# Changing a minibinder against a plant cytochrome P450

The binder covered a patch of a flowering-plant cytochrome P450 made up of an exposed β-strand edge, a neighbouring hydrophobic surface and the end of a helix, with polar and charged residues around the rim. All structures and binding effects described here were computed, and none was measured.

Target sequence: MIGLFGKASDRLCQKLDKAALDGADVEMESLFSRLTLDVIGKAVFNYDFDSLSYDNGMVEAVYITLREAEMRSTAPIPTWKIPIWKDISPRQRKVNEALVLINNVLDELISTCKRMVDEEDLQFHEEYMNEQDPSILRFLLASGEDVSSKQLRDDLMTMLIAGHETSAAVLTWTFYLLSKCPKVMSKLQAEVDDVLGDGLPTIEDVKKLKYTTRVINESLRLYPQPPVLIRRSLEDDMLGEYPIGRGEDIFISIWNLHRCPKHWDDADVFSPERWPLDGPNPNETNQKYLPFGGGPRKCVGDMFATFENVVATAMLVKRFDFQMAPGAPPVEMTTGATIHTTKGLNMTVSRRTKPPVIPI

Starting binder: RRFRYRRFVIFASGRRLDVTVITDEDDDDDDPILVVVNVIDIDDGDEKRIVIIPWNEDDLKMMLKIVALYLYLN

Here is the predicted structure of the unmutated complex.
Amino acid sequence: MIGLFGKASDRLCQKLDKAALDGADVEMESLFSRLTLDVIGKAVFNYDFDSLSYDNGMVEAVYITLREAEMRSTAPIPTWKIPIWKDISPRQRKVNEALVLINNVLDELISTCKRMVDEEDLQFHEEYMNEQDPSILRFLLASGEDVSSKQLRDDLMTMLIAGHETSAAVLTWTFYLLSKCPKVMSKLQAEVDDVLGDGLPTIEDVKKLKYTTRVINESLRLYPQPPVLIRRSLEDDMLGEYPIGRGEDIFISIWNLHRCPKHWDDADVFSPERWPLDGPNPNETNQKYLPFGGGPRKCVGDMFATFENVVATAMLVKRFDFQMAPGAPPVEMTTGATIHTTKGLNMTVSRRTKPPVIPI
Amino acid sequence: RRFRYRRFVIFASGRRLDVTVITDEDDDDDDPILVVVNVIDIDDGDEKRIVIIPWNEDDLKMMLKIVALYLYLN
């Protein structure tokens, strides 16, 4: 698993090497989306999108679709349901084109997985339930339940979004925060220089990246992905003095919990130093820190996401210096399923030429 | 303990959202304790209740935007 994160991050480093040589500005939010799409494709579906090496349009198509959902959700009048409007609106045509591209990619993913299942037909039936290397798509196809092609595409789309947009958002806000905090960046670079060699990171290297992990944890405190926790009541119950019924949805603001000055000193300040160097994982021990939720419904991918973000961050800051691009628009947040930028994270990238200065 | 109620209506994506904001009258700031959203589908009259636990009035708009997205996707 660490090798997968390292290989994908190395592809991103190669792309940034070219940008550094060409003196080109880079939009980092889209590059992180490409990285995390390639990671989730390989890790979960055993499929190489390779969206970092060449533009297949998938990341942009997903972005268009998510922004349309955000716009439609708050529109007072559902104009997209009016038949003639959908035919003449340039925005609706772009959405339709994006959906066609996404569905074609998802159909190719399904087709590839069905071919692997057919090649293993007799072994795949009952023995797939005991396979040591289960792709979730192979498991879904092997379950023997006929799921419509539309339902299967919808489930895959949901899994791809949940697995890649959240991690991309974490990396985006981490690098934004680092660009504003040179002292933190210098300490981070000193750690990665000490821990990482010339090869891809190992699990032993990741365990030593303690300050890097604190940087990620503090980024998730300030920009939790998603910013809310949604739970459904299993039975009639009480929230304090307010009655709630079975099946009602409860929305809890993680954004507010992580920024409450009653619970956090300097709650709005990015300070990785607030986390102890030696101590238990705060995701498991701090009731006021819920970037992956809590209790029985806690996100099961928290280790995967943490290692992905640590490896990517460490490899990038070891090789490059990052600055906001001259003339870049201000970095502003907006919310949907994730906290994302309104106009991208536009940076310049240069290769490092000397070791960071360690603060006294 | 005494509570103050503030109510307003939002229309979003074919749904009527009756929002009730509950605050603690004994607290000097007007930060909400709880927000209840009663969702009524305009086409078939289906009703659904969503409860939001906010700690800050300034973030209520963000929370309601996320509720609207959740309802649209489901």
């Amino acid at each position: 698993m660490i090798g997968l994160f390292g290989k994908a991050s190395d592809r991103l480093c190669q792309k940034l090497d070219k940008a550094a040589l060409d003196g080109a500005d880079v939009e980092m939010e889209s590059l992180f989306s490409r990285l995390t799409l390639d990671v989730i494709g390989k890790a979960v579906f055993n499929y190489d999108f390779d969206s970092l090496s060449y533009d297949n349009g998938m990341v942009e198509a997903v972005y268009i679709t998510l922004r349309e959902a955000e716009m439609r959700s708050t529109a007072p009048i559902p104009t997209w349901k009016i038949p003639i409007w959908k035919d003449i609106s340039p925005r609706q045509r772009k959405v339709n084109e994006a959906l066609v591209l996404i569905n074609n990619v998802l159909d190719e993913l399904i087709s590839t997985c069905k071919r692997m299942v057919d090649e293993e037909d007799l072994q795949f039936h009952e023995e797939y339930m005991n396979e040591q290397d289960p792709s979730i798509l192979r498991f879904l196809l092997a379950s023997g339940e006929d799921v419509s092609s539309k339902q299967l595409r919808d489930d895959l789309m949901t899994m791809l979004i949940a697995g890649h947009e959240t991690s991309a958002a974490v990396l985006t806000w981490t690098f934004y925060l680092l660009s504003k905090c040179p002292k933190v960046m210098s300490k981070l670079q000193a750690e990665v220089d000490d821990v990482l060699g010339d090869g891809l990171p190992t699990i032993e290297d990741v365990k030593k990246l303690k300050y890097t992990t604190r940087v990620i944890n503090e980024s998730l405190r300030l920009y939790p992905q998603p910013p809310v926790l949604i739970r459904r009541s299993l039975e009639d119950d009480m929230l304090g003095e307010y009655p709630i019924g079975r099946g009602e949805d409860i929305f809890i603001s993680i954004w507010n919990l992580h920024r409450c000055p009653k619970h956090w000193d300097d709650a709005d300040v990015f300070s990785p130093e607030r986390w102890p160097l030696d101590g238990p994982n705060p995701n498991e021990t701090n009731q006021k820190y819920l970037p992956f939720g809590g209790g029985p419904r806690k996100c099961v991918g928290d280790m995967f996401a943490t290692f992905e973000n640590v490896v990517a961050t460490a490899m990038l800051v070891k090789r490059f210096d990052f600055q906001m691009a001259p003339g870049a628009p201000p970095v502003e947040m907006t919310t949907g399923a994730t906290i994302h930028t309104t106009k991208g994270l536009n940076m310049t990238v240069s290769r490092r030429t000397k070791p960071p200065v360690i603060p006294i | 303990r005494r509570f103050r109620y503030r109510r307003f209506v939002i229309f979003a994506s074919g749904r009527r959202l009756d929002v009730t904001v509950i605050t603690d009258e004994d607290d000097d700031d007007d930060d909400p304790i709880l927000v209840v959203v009663n969702v009524i589908d305009i086409d078939d009259g289906d009703e659904k209740r969503i409860v939001i636990i906010p700690w800050n009035e300034d973030d209520l708009k963000m929370m309601l935007k996320i509720v609207a997205l959740y309802l649209y996707l489901n």

In the starting model, the binder's fourth strand paired with the target backbone at D249 and F251, while its helix lay across target V228, F251 and S73. Each trial was made from, and compared with, the best design so far, called the parent.

## Trial 1: V51I+Y70W

V51I+Y70W was predicted to improve binding and became the parent. In the fourth strand, isoleucine kept the backbone hydrogen bonds to target D249 and F251 and also reached I244. In the helix, tryptophan gave up tyrosine's hydrogen bonds to target R232 and D249 but still lay against I230, D249 and F251. Binder D59 gained a hydrogen bond to target S253, and binder K48 lost its salt bridge to target D249. Extra hydrophobic burial may have outweighed the polar losses, though neither change was tested alone.

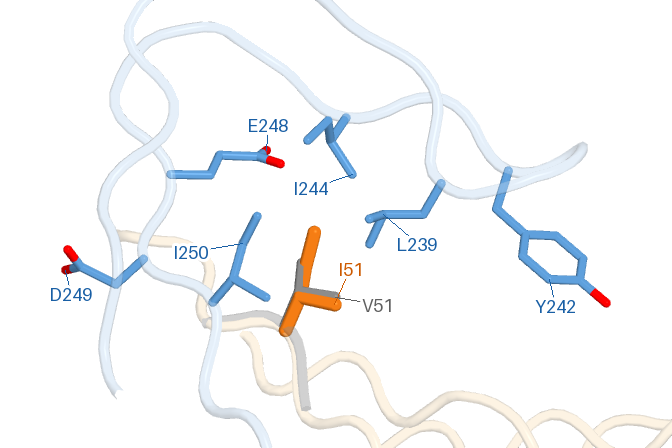
V51I near target I244, D249 and I250, with the old side chain gray, the new one orange and target residues blue. Throughout, dashed lines are the polar contacts of just the one model drawn; the discussion ignores those that don't recur across predictions.

## Trial 2: S13L

S13L gave a poorer predicted binder and was dropped. This loop serine had rested against target S73 and shared a backbone hydrogen bond with A75. Leucine only grazed that segment, which suggests that its bulk kept the loop from settling closely.

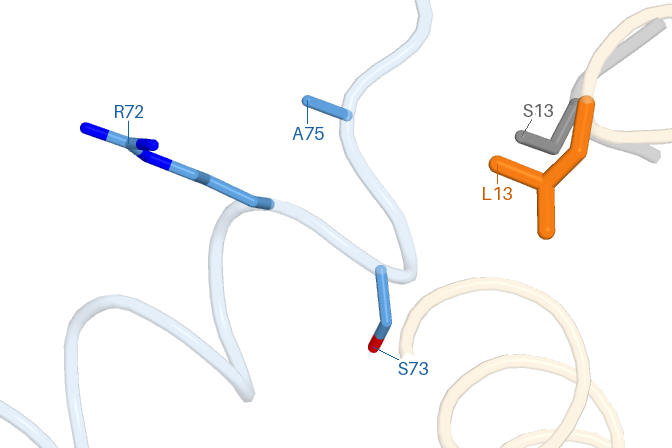
S13L beside target R72, S73 and A75, with the old binder overlaid on the new pose.

## Trial 3: L69Y

L69Y left predicted binding about the same, so the parent stood. On the binder helix, tyrosine kept leucine's contacts with target A69, E70, S73 and G336 and added A337. The ring evidently had room, but losses elsewhere, including binder M63 against target F251, may have offset any benefit.

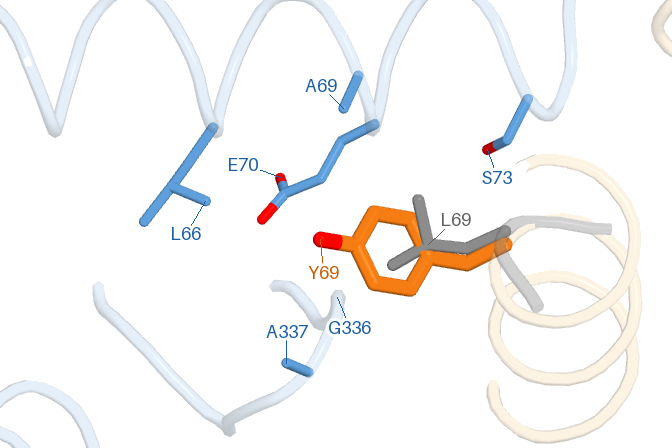
L69Y among target A69, E70, S73, G336 and A337.

## Trial 4: F3R+I53V

F3R+I53V made no appreciable difference to predicted binding and was not kept. In the first strand, arginine turned a marginal contact with target E241 into a salt bridge, perhaps too exposed to water to be worth much. Valine preserved the fourth strand's hydrogen bonding to target F251, which runs through the backbone.

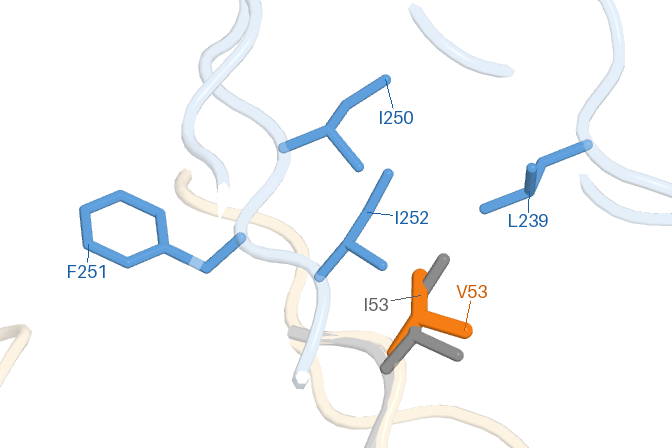
I53V facing target L239, I250, F251 and I252.

## Trial 5: A68Q

With A68Q, predicted binding was essentially unchanged, and alanine stayed. The longer helix side chain retained the contact with target S73 and extended to T74. A flexible amide on this polar surface probably gained little over being in water.

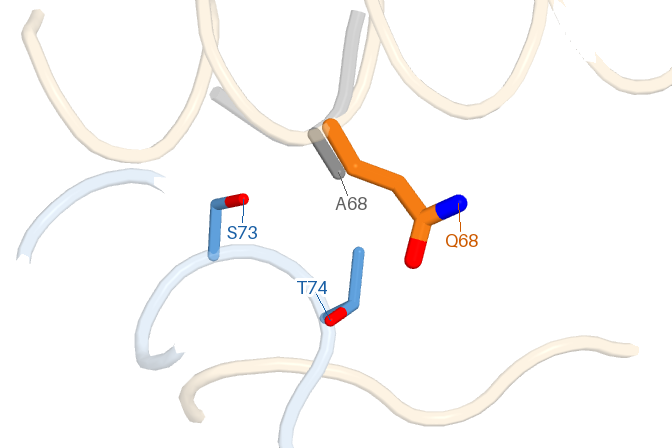
A68Q next to target S73 and T74.

## Trial 6: R1Y+K65Y

R1Y+K65Y was a large predicted loss and was discarded. In the parent, the binder's terminal R1 formed a salt bridge with target E241, and its helix residue K65 hydrogen-bonded to target T334. The variant could not be placed reliably, so the tyrosines' contacts are unknown. Losing either polar interaction, or adding two bulky rings, could have been responsible.

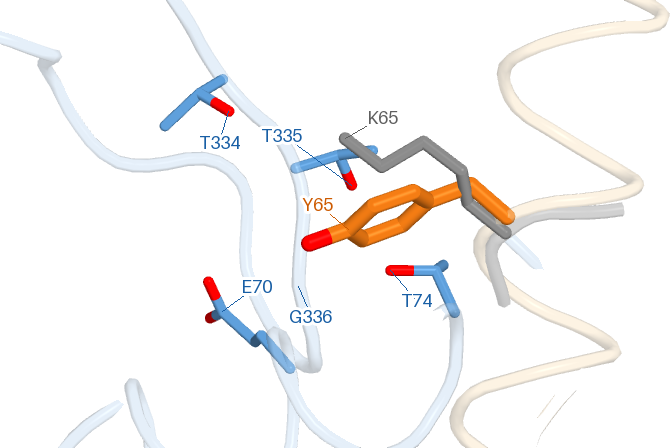
K65Y with target E70, T74, T334 and T335.

## Trial 7: I50V

I50V was predicted to bind about as well as the parent, which was retained. Both side chains met target F251 from the fourth strand, so isoleucine's extra carbon appeared dispensable.

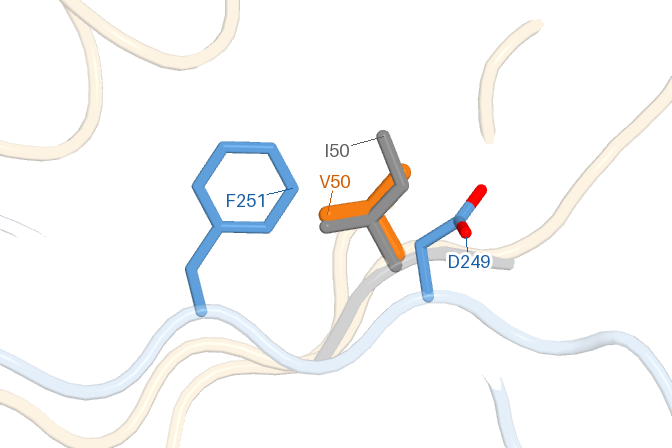
I50V beside target D249 and F251.

## Trial 8: K65A

K65A was predicted to weaken binding and was set aside. Alanine could not make lysine's hydrogen bond to target T334 and merely brushed S73. A long polar side chain therefore seemed useful here, and its removal may also have contributed to the loss in trial 6.

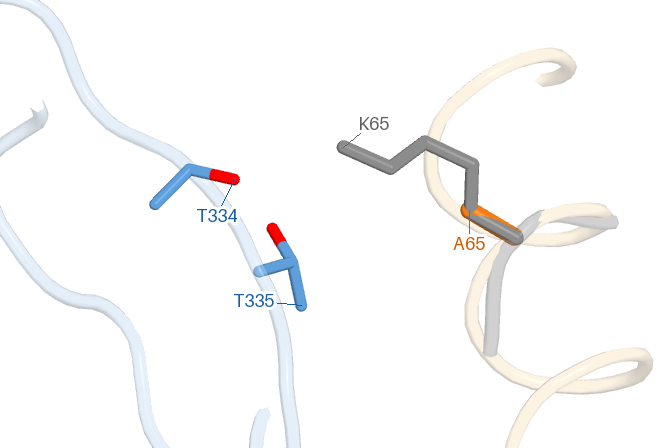
K65A opposite target T334 and T335.

## Trial 9: R49L+Y72L

R49L+Y72L produced a far poorer predicted binder and went no further. In the fourth strand, L49 still touched target E248 but had no charge for the salt bridge. In the helix, L72 stayed against target A69, R72 and S73 but lost the hydrogen bond to R72. Binder S13 also shifted its backbone bond from target A75 to S73. Since both leucines kept their neighbours, the missing polar bonds are a plausible cause, although their shares cannot be separated.

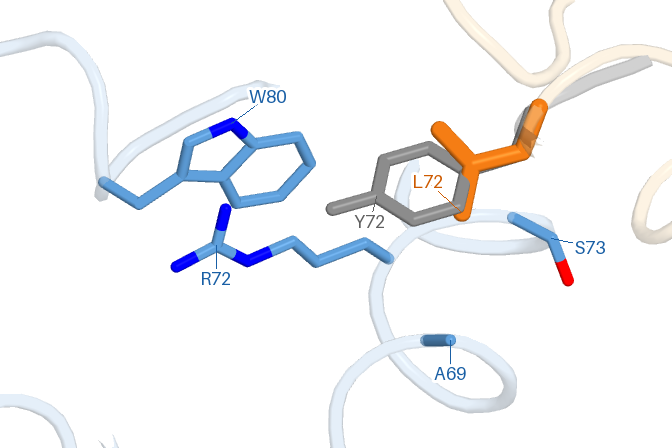
Y72L near target A69, R72, S73 and W80.

## Trial 10: S13W

S13W was predicted to impair binding, so serine remained. Tryptophan held the loop's backbone bond to target A75 and reached W80, but gave up the contact with S73. Together with leucine, it suggested that a close fit against target S73 mattered more than added hydrophobic surface.

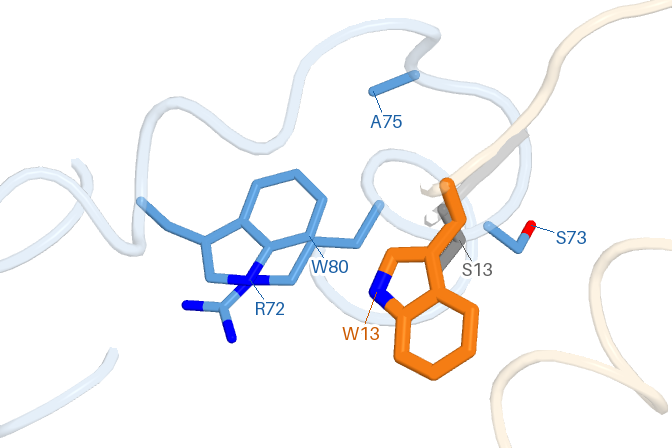
S13W with target S73, A75 and W80.

## Trial 11: P54M

P54M was a large predicted gain and was carried into the new parent. At the end of the fourth strand, proline had scarcely reached target N256, whereas methionine lay against it. Binder W55 moved from target N256 to I252, binder I22 met target Y242, and binder D29 gained a backbone hydrogen bond to target K262. Binder D59 and M63 lost their respective contacts with target S253 and F251. Proline restricts the backbone and lacks an amide hydrogen, so replacing it may have let the strand and following loop seat better.

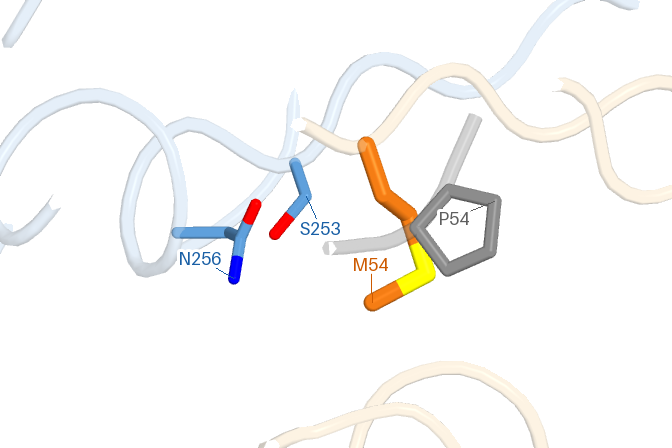
P54M beside target S253 and N256.

## Trial 12: I52M

I52M brought no real change in predicted binding and was not adopted. Methionine made fuller contact with target F251 from the fourth strand, but binder R49 lost its packing against target E248, and binder M63 exchanged target V228 for W255. These shifts may have cancelled out.

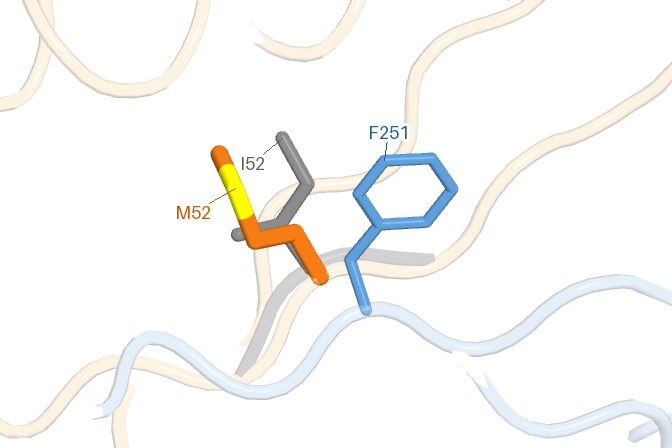
I52M next to target F251.

## Trial 13: M62F+M63E

M62F+M63E was predicted to weaken binding, and both helix methionines stayed. Phenylalanine kept the contacts with target P227, W255 and T335 and added M333. Glutamate hydrogen-bonded to target S253 but no longer reached V228. Placing a charge in this partly hydrophobic site could have been costly, though the rigid ring cannot be excluded as a cause.

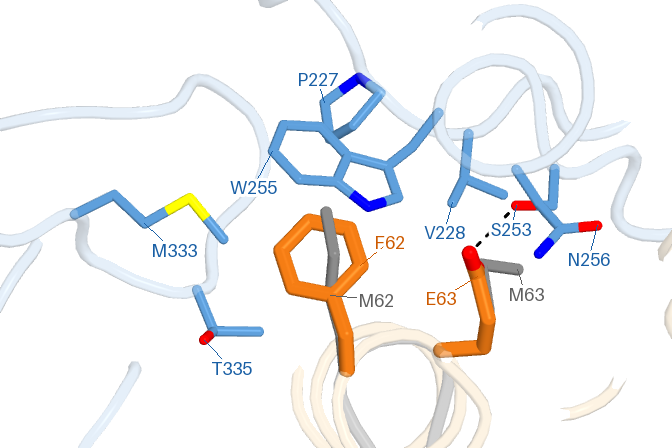
M62F+M63E among target P227, V228, S253, W255, M333 and T335.

## Trial 14: D59L

D59L came out as a predicted loss and was rejected. The loop aspartate had hydrogen-bonded to target W255 and N256. Leucine touched both without bonding to either, and binder M54 lost its contact with target N256. The aspartate probably helped organize this corner of the interface.

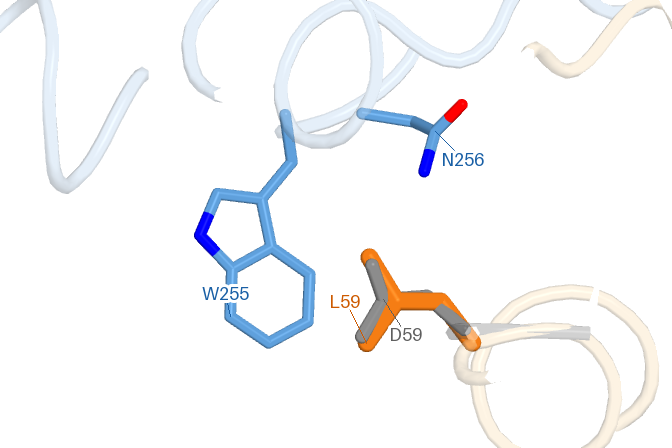
D59L facing target W255 and N256.

## Trial 15: S13A+L69Y

S13A+L69Y was about level with the parent in predicted binding and did not replace it. Alanine stayed against target S73, although the backbone bond to A75 disappeared, and tyrosine again added target A337. Because L69Y alone had been neutral on the earlier parent, small size looked more important at binder position 13 than the serine hydroxyl.

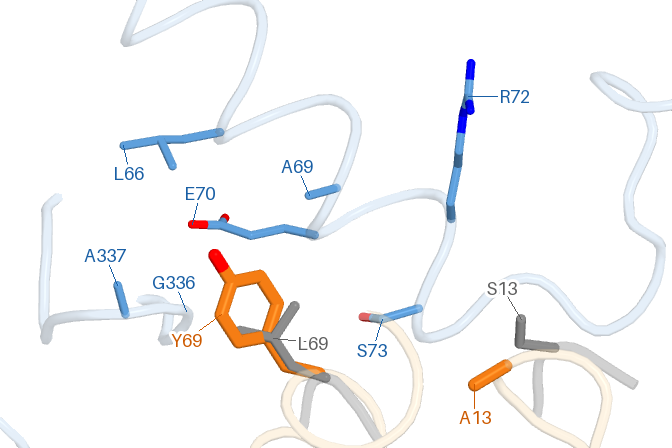
S13A+L69Y with target A69, E70, R72, S73, G336 and A337.

## Trial 16: L69T

Predicted binding held steady with L69T, and leucine was kept. Threonine lost the contacts with target A69 and E70, retained G336 and hydrogen-bonded to S73. Binder K65 also formed a salt bridge with target E70, so polar interactions may have compensated for the reduced packing.

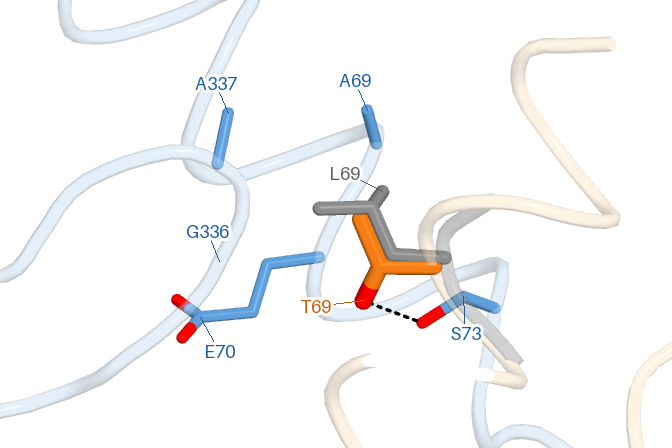
L69T near target A69, E70, S73 and G336.

## Trial 17: F3Q+I51L

F3Q+I51L was neutral for predicted binding, leaving the parent in place. Glutamine made no lasting target contact from the first strand, where phenylalanine had made very little. Leucine preserved the strand pairing and the contact with target I244 while trading Y242 for I250, apparently an even exchange.

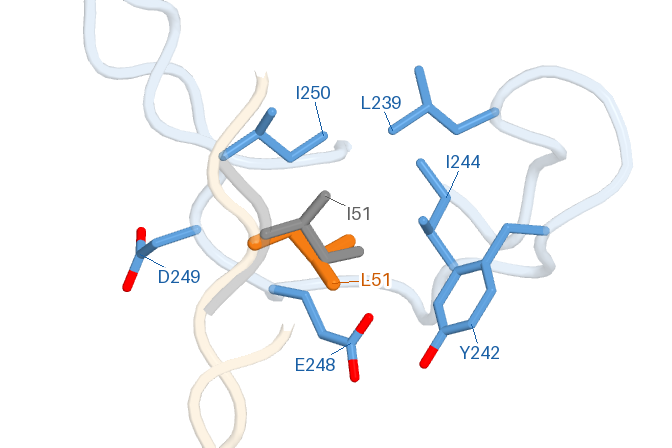
I51L among target Y242, I244, D249 and I250.

## The final design

The best design was the parent from trial 11, carrying V51I+P54M+Y70W. It was a far better predicted binder than the start, and its interface was modelled with confidence.

Final binder: RRFRYRRFVIFASGRRLDVTVITDEDDDDDDPILVVVNVIDIDDGDEKRIIIIMWNEDDLKMMLKIVALWLYLN

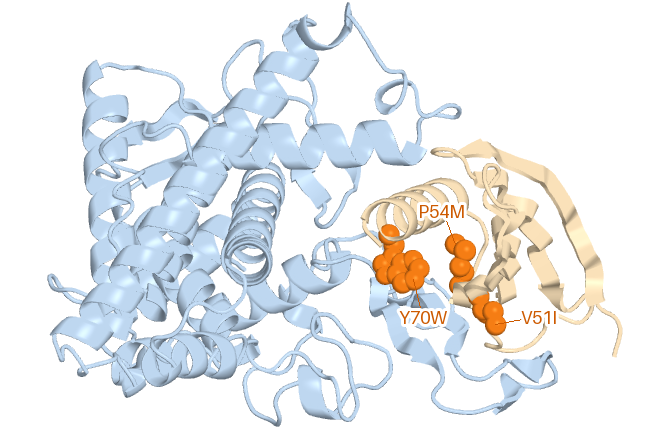
The whole final complex, with the target pale blue, the binder pale orange and the side chains of V51I, P54M and Y70W as orange spheres.

## What this target wants from a binder

The predictions favor a binder strand paired with target D249, F251 and S253, with aliphatic side chains at binder positions 50 to 53, where conservative swaps were tolerated. Methionine in place of proline at 54 gave the clearest single predicted gain. On the binder helix, they favor a large aromatic at 70 against target I230 and F251, though tryptophan was tested only alongside V51I, and the methionine pair at 62 and 63. Positions 68 and 69 accepted varied side chains.

Around this core, the predictions favor keeping the binder's polar partners: D59 for target W255 and N256, K65 near target T334 and T74, and, on the evidence of a joint change, R49 for target E248 and Y72 for target R72. They argue against replacing these with nonpolar residues, and against bulk at binder position 13, where a small side chain sat best against target S73.